# Side-chain replacements in a minibinder for Host factor-I protein

The target, Host factor-I protein: MKYMHMFFDSILMYLEHYEMPCTFVLSNGKPLKGKVVGRDKYMIYVETEEKQHFLFKSNVMDVIPNEKIDLKTAKESVKNHLSKKTRSGI

The starting design, a 92-residue helical minibinder: SRFERFNRILERYADKFLREARRLGIDISDAEFEREFERMLEAVNQRIFFGPDPNAPPDFLAAFRNGTAEELEAFLEAMLEDEFEEFVRRLQ

The site centres on the target's N-terminus and the helix that follows, which display Tyr3, Met4, Met6, Phe7, Ser10, Ile11 and Tyr14. A strand carrying Asp62 and Val63 lies alongside and leads into a loop around Ile69. The binder meets this largely nonpolar surface with its first three helices.

All structures and outcomes here are computed predictions, not measurements. Each step makes replacements in the binder and is compared with the reference, the best design so far.

## His14 and Phe81

With histidine in place of Ala14 and phenylalanine in place of Glu81, the binder is predicted to be tighter and becomes the reference. His14, like alanine, touches the target's Tyr3, but offers a ring to that aromatic side chain. Position 81 has no steady target contact before or after. Neither replacement can be credited separately.

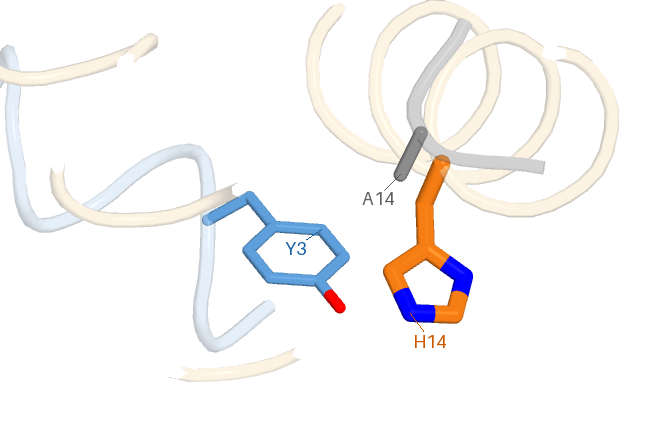
Histidine in place of Ala14 beside the target's Tyr3, with the old side chain gray, the new one orange and target residues blue. Each close-up shows one of several predicted models, with close polar atoms joined by dashes; the description keeps to bonds found in a majority of the models.

## Asn2, Trp10 and Glu58

For asparagine in place of Arg2, tryptophan in place of Leu10 and glutamate in place of Pro58, the predicted strength of binding shrinks sharply. The variant cannot be placed reliably on the target. Leu10 lay against the target's Tyr3 and Phe7, where an indole may be too bulky, but the cause remains open.

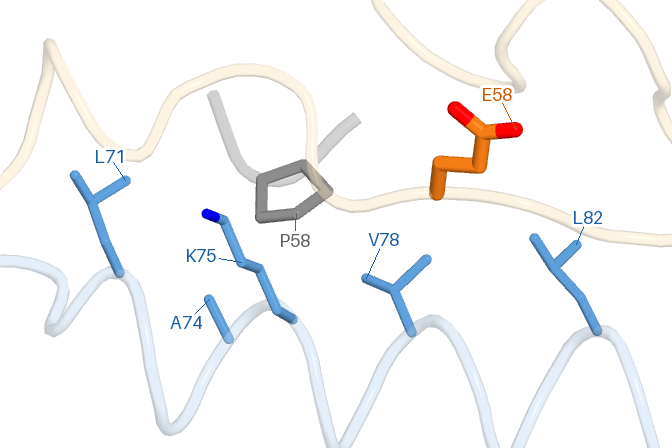
Glutamate in place of Pro58, laid onto the earlier pose near the target's Ala74, Lys75 and Val78.

## Tyr65

Tyrosine in place of Arg65 improves the predicted affinity and is carried forward. The pose shifts, and this third-helix residue trades a hydrogen bond to the backbone of the target's Pro65 for one to that of Val63. It still lies against Pro65, and an aromatic ring probably suits that nonpolar neighbour better than a flexible, charged chain.

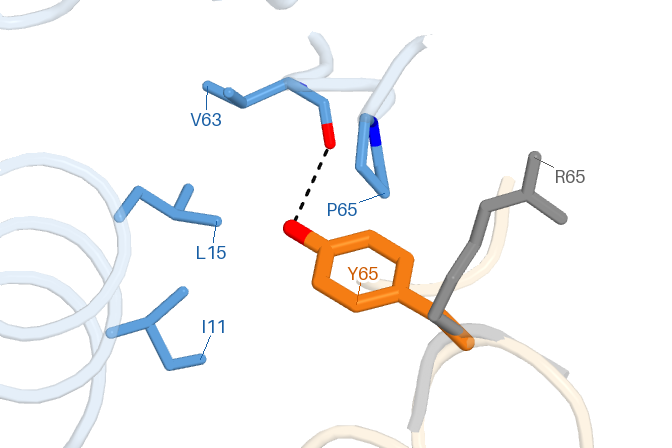
Tyrosine in place of Arg65 near the target's Val63 and Pro65, with the old binder laid onto the new pose.

## Gln7

Glutamine in place of Asn7 leaves predicted binding essentially unaffected, and the reference stands. Although the pose shifts, both amides hydrogen-bond to the backbone of the target's Lys2, Tyr3 and Met4. The longer chain also rests on Tyr3, with no evident benefit.

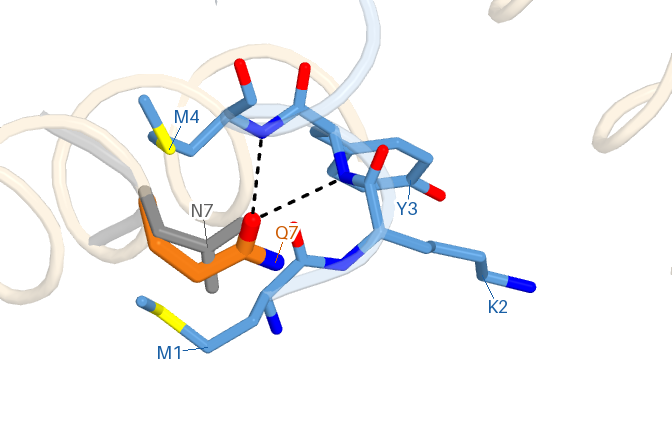
Glutamine in place of Asn7 beside the target's Met1 to Met4, with the old binder laid onto the new pose.

## Leu3, Lys47 and Ser66

With leucine in place of Phe3, lysine in place of Arg47 and serine in place of Asn66, the modelled binder is looser. Leu3 keeps the target's Met1, Met4 and Phe8 but loses Val63, so it may underfill this hydrophobic patch. The other changes are peripheral: Lys47 loses a glancing contact with the target's Lys85, and Ser66 settles against its Leu71.

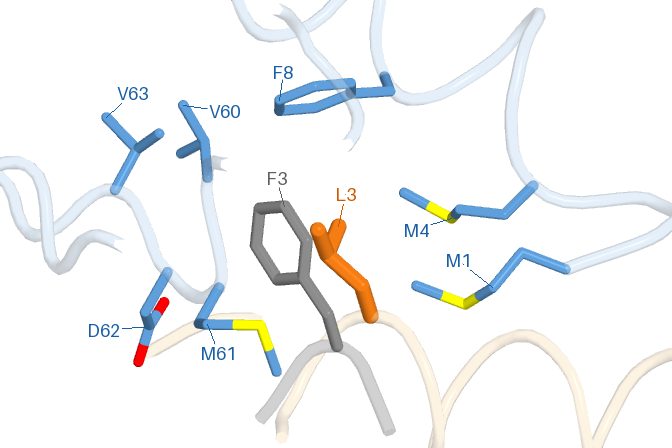
Leucine in place of Phe3 among the target's Met1, Met4, Phe8 and Val63.

## Met38, Ile47 and Leu49

For methionine in place of Glu38, isoleucine in place of Arg47 and leucine in place of Phe49, the computed strength of binding falls. Met38 adds contact with the target's Tyr3, while Ile47 makes no steady contact. Leu49 gives up the target's Tyr14 and approaches the charged Asp9, a plausible but unproven source of the loss.

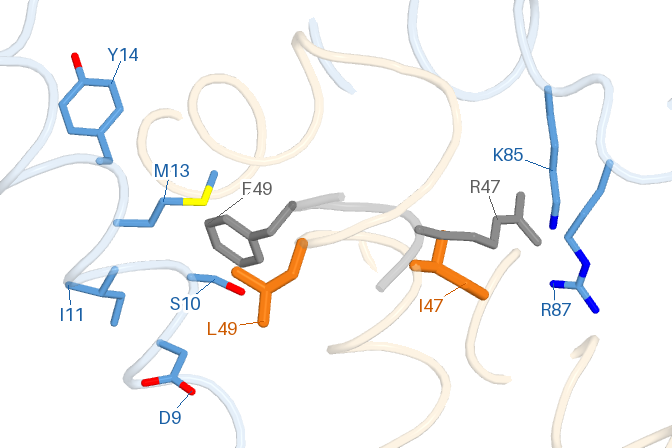
Leucine in place of Phe49 and isoleucine in place of Arg47, with the target's Asp9, Met13, Tyr14 and Lys85.

## Gln41 and Tyr49

Glutamine in place of Leu41, with tyrosine in place of Phe49, severely compromises the predicted affinity. Gln41 keeps leucine's neighbours, the target's Tyr3, Met6 and Phe7, but burying an amide among them probably costs hydration without repayment. Tyr49 also loses the target's Tyr14, so either replacement could be responsible.

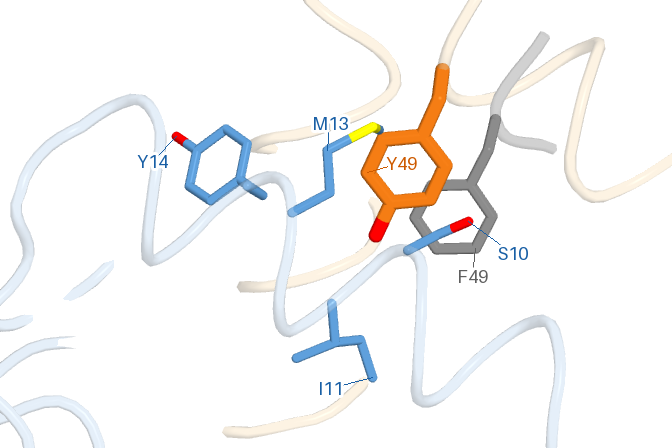
Tyrosine in place of Phe49 near the target's Ser10, Met13 and Tyr14.

## Arg38 and Tyr61

Arginine in place of Glu38 and tyrosine in place of Leu61 yield poorer predicted binding. Arg38 adds the target's Tyr3 to its Met6 contact. Leu61 sat among the target's Ile11, Tyr14 and Ile69, whereas tyrosine exchanges Ile69 for Leu15 and hydrogen-bonds to the backbone of Ser10 and Ile11. Those helical backbone groups probably have partners already, so the bonds may add little.

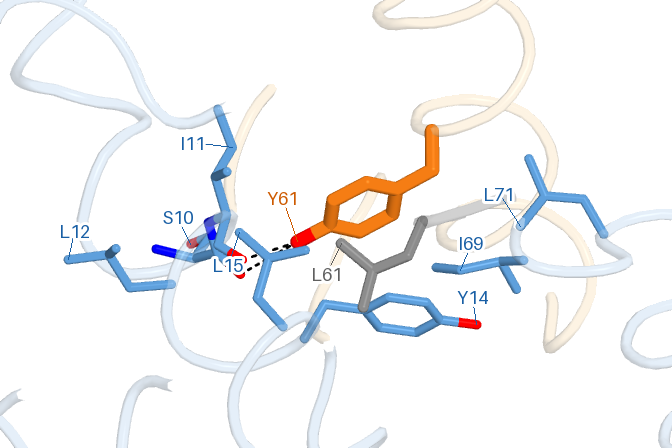
Tyrosine in place of Leu61 among the target's Ser10, Ile11, Tyr14, Leu15 and Ile69.

## Ser45

With serine in place of Asn45, the binder is expected to be looser than the reference. Both residues touch the target's Phe7, but asparagine hydrogen-bonds to Ser10, while the shorter serine bonds to the backbone of Met6. Reaching Ser10 appears to matter.

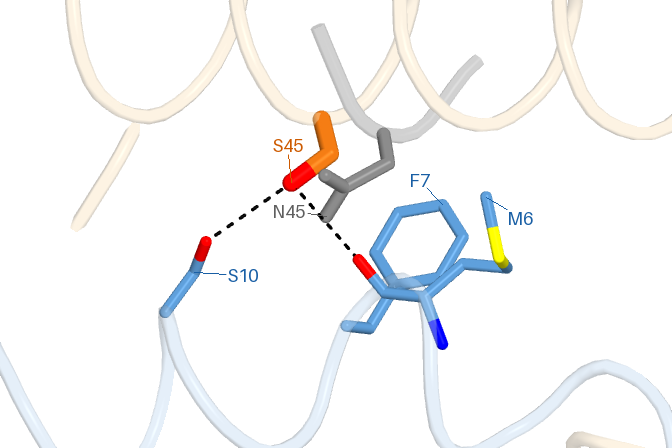
Serine in place of Asn45 beside the target's Met6, Phe7 and Ser10.

## Ala6 and Gln7

For alanine in place of Phe6 and glutamine in place of Asn7, the predicted strength of binding grows, and both enter the reference. Ala6 keeps the target's Met4 but releases Phe7, and Gln7 preserves the backbone hydrogen bonds. Glutamine alone was neutral, which points to alanine or the pairing. Removing the ring may let the first helix settle, since the binder's Phe3 now reaches the target's Ile11.

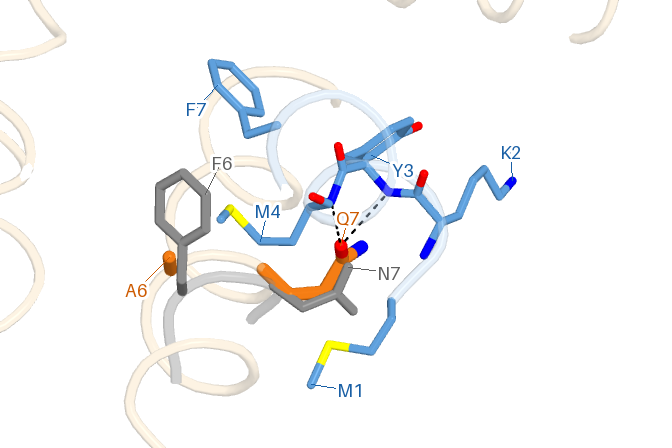
Alanine in place of Phe6 and glutamine in place of Asn7, with the target's Met1 to Met4 and Phe7.

## Leu1 and Trp65

Leucine in place of Ser1 and tryptophan in place of Tyr65 compromise the predicted affinity. Leu1 lies more fully on the target's Met61 and Asp62. Trp65 keeps the bond to the target's Val63 and adds Leu15 and Ile69, but the binder's Phe64 loses the target's Ile11. The larger ring may displace its neighbour; more contact need not mean a better fit.

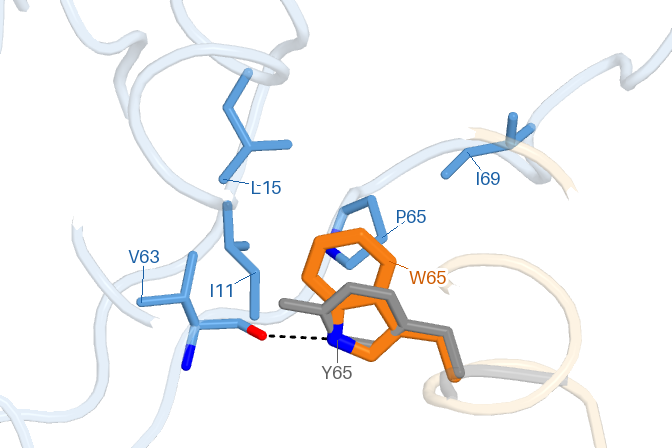
Tryptophan in place of Tyr65 near the target's Ile11, Leu15 and Ile69, with the old binder laid onto the new pose.

## Met3 and Leu58

Methionine in place of Phe3 and leucine in place of Pro58 give poorer modelled binding. Met3 misses the target's Ile11, and position 58 moves from the target's Tyr14 to Ala74. As with leucine, a nonaromatic residue at position 3 covers less of the patch, though again it is not tested alone.

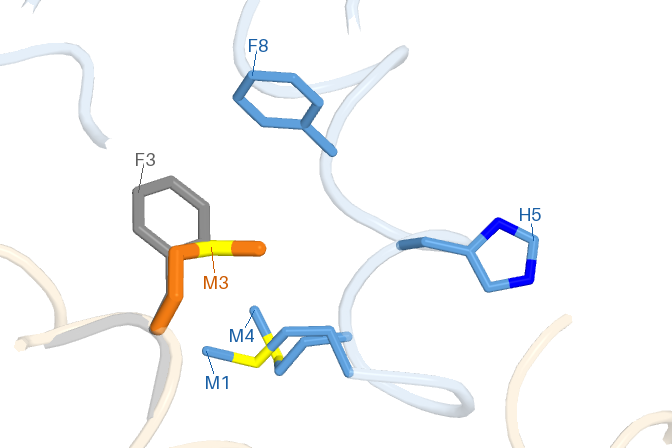
Methionine in place of Phe3 near the target's Met1, Met4 and Phe8, with the old binder laid onto the new pose.

## His2

With histidine in place of Arg2, the binder is predicted to be on par with the reference, which stands. Arginine had no steady contact here, while histidine touches the target's Ile64 and hydrogen-bonds to Asp62 through both backbone and side chain. Such bonds may merely replace bonds to water.

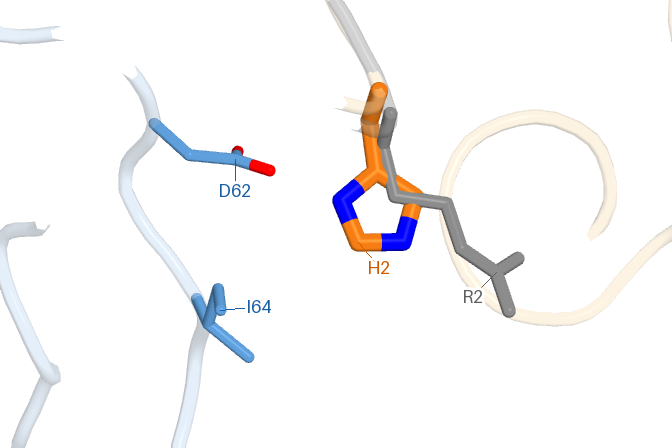
Histidine in place of Arg2 beside the target's Asp62 and Ile64.

## Leu50, Met66 and Tyr75

For leucine in place of Phe50, methionine in place of Asn66 and tyrosine in place of Phe75, the predicted strength of binding drops steeply. Leu50 loses the target's Met13, and Tyr75 loses its His81. Met66 touches the target's Ile69 and Leu71 but cannot reproduce asparagine's hydrogen bond to the Ile69 backbone. Any of these losses may contribute.

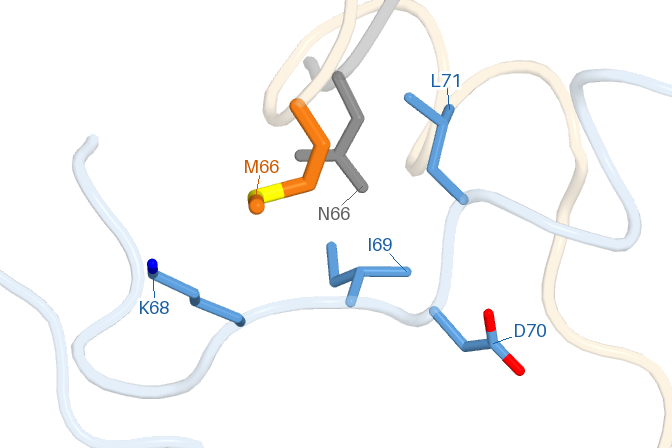
Methionine in place of Asn66 beside the target's Lys68, Ile69 and Leu71.

## Asn65

Asparagine in place of Tyr65 greatly reduces the predicted affinity. The hydrogen bond to the target's Val63 backbone survives, but packing against Ile11 and Pro65 disappears. This lone replacement suggests that tyrosine's value lies largely in its ring.

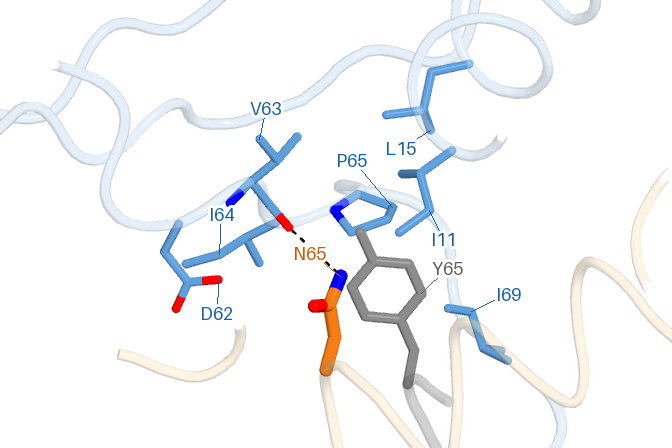
Asparagine in place of Tyr65 near the target's Ile11, Val63 and Pro65.

## His2, Arg42 and Ala57

Histidine in place of Arg2, arginine in place of Glu42 and alanine in place of Pro57 bring improved predicted binding, and all are retained. His2 again bonds to the target's Asp62, an arrangement that was neutral alone. Arg42 and Ala57 keep their predecessors' partners, the target's Met6 and Tyr14 respectively, so the contacts do not explain the gain.

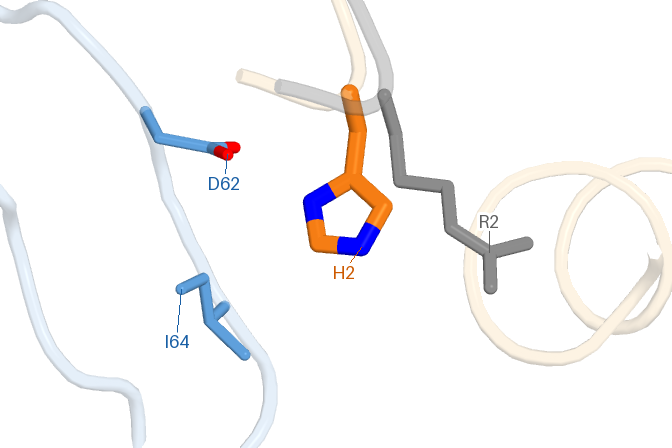
Histidine in place of Arg2, with the target's Asp62 and Ile64.

## Ile38 and Gln58

With isoleucine in place of Glu38 and glutamine in place of Pro58, the modelled binder is tighter and becomes the reference. Both old residues only grazed the target. Ile38 now sets a nonpolar surface against the target's Tyr3, while Gln58 hydrogen-bonds to its Asp70 backbone and rests on Lys72. The binder's Asn55 and Asp59 also engage that loop, so either region could supply the gain.

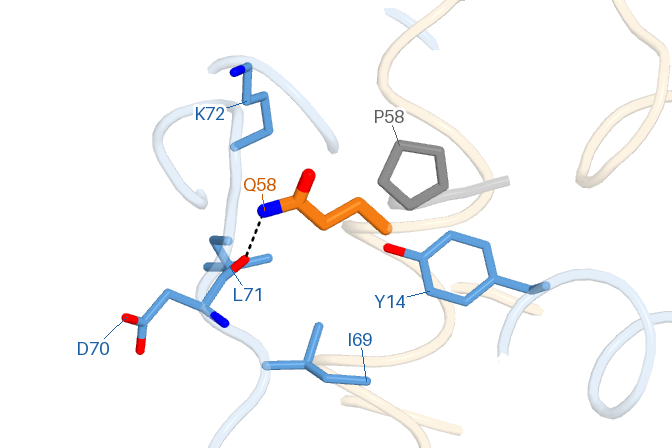
Glutamine in place of Pro58 beside the target's Asp70, Leu71 and Lys72.

## Tyr11 and Leu45

For tyrosine in place of Glu11 and leucine in place of Asn45, the computed strength of binding shrinks markedly. Tyr11 remains on the target's Tyr3. Leu45 keeps the target's Met6 and Phe7 but cannot hydrogen-bond to Ser10, echoing the serine variant. The first helix also rearranges its contacts, so that bond may be only part of the cause.

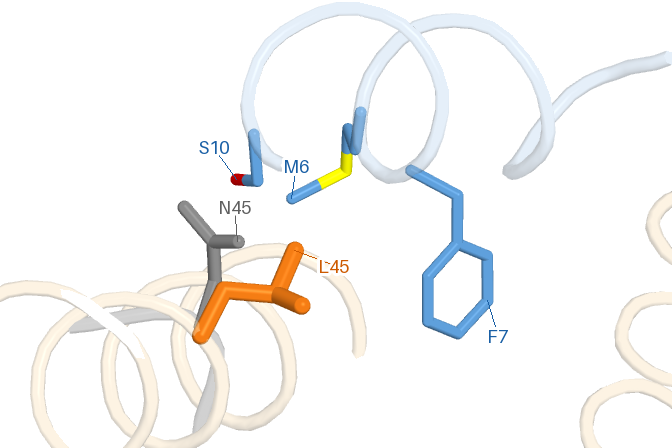
Leucine in place of Asn45 near the target's Met6, Phe7 and Ser10, with the old binder laid onto the new pose.

## Asn1

Asparagine in place of Ser1 leaves the predicted affinity about unaltered and is not adopted. Both hydrogen-bond to the target's Met61 backbone, and losing contact with its Asp62 appears to cost little.

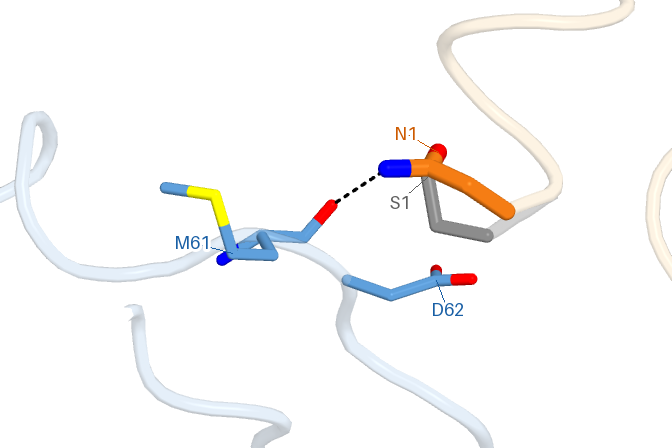
Asparagine in place of Ser1 beside the target's Met61 and Asp62.

## The resulting design

The best design is the reference that acquired Ile38 and Gln58. It also carries His2, Ala6, Gln7, His14, Arg42, Ala57, Tyr65 and Phe81. It is predicted to bind far better than the start, with a confidently modelled interface.

Its sequence: SHFERAQRILERYHDKFLREARRLGIDISDAEFEREFIRMLRAVNQRIFFGPDPNAAQDFLAAFYNGTAEELEAFLEAMLFDEFEEFVRRLQ

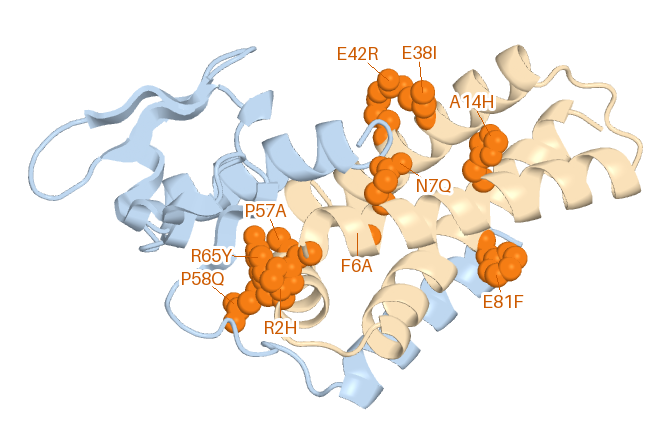
The final complex, with the target pale blue, the binder pale orange and side chains that differ from the start as orange spheres.

## What this target wants from a binder

The predictions favor nonpolar side chains of well-matched size along the target's N-terminal helix and adjoining strand. The clearest case is the binder's Tyr65, a ring that lies on the target's Pro65 while bonding to its Val63 backbone. Grouped replacements support, less directly, keeping the binder's Phe3, Leu10, Leu41, Phe49, Phe50 and Leu61, with a small residue at position 6. His14 and Ile38 are compatible partners for the target's Tyr3.

Favored polar residues reach specific partners: the binder's Asn45 to the target's Ser10, an amide at position 7 to the N-terminal backbone, and probably Gln58 and Asn66 to the loop backbone at Asp70 and Ile69. Positions 1 and 2 tolerate the polar alternatives tried alone.

The predictions argue against removing the ring at position 65 or the bond to Ser10 and, more tentatively, against burying an amide at 41 or enlarging positions 10, 61 and 65. An added contact or hydrogen bond does not by itself improve predicted binding.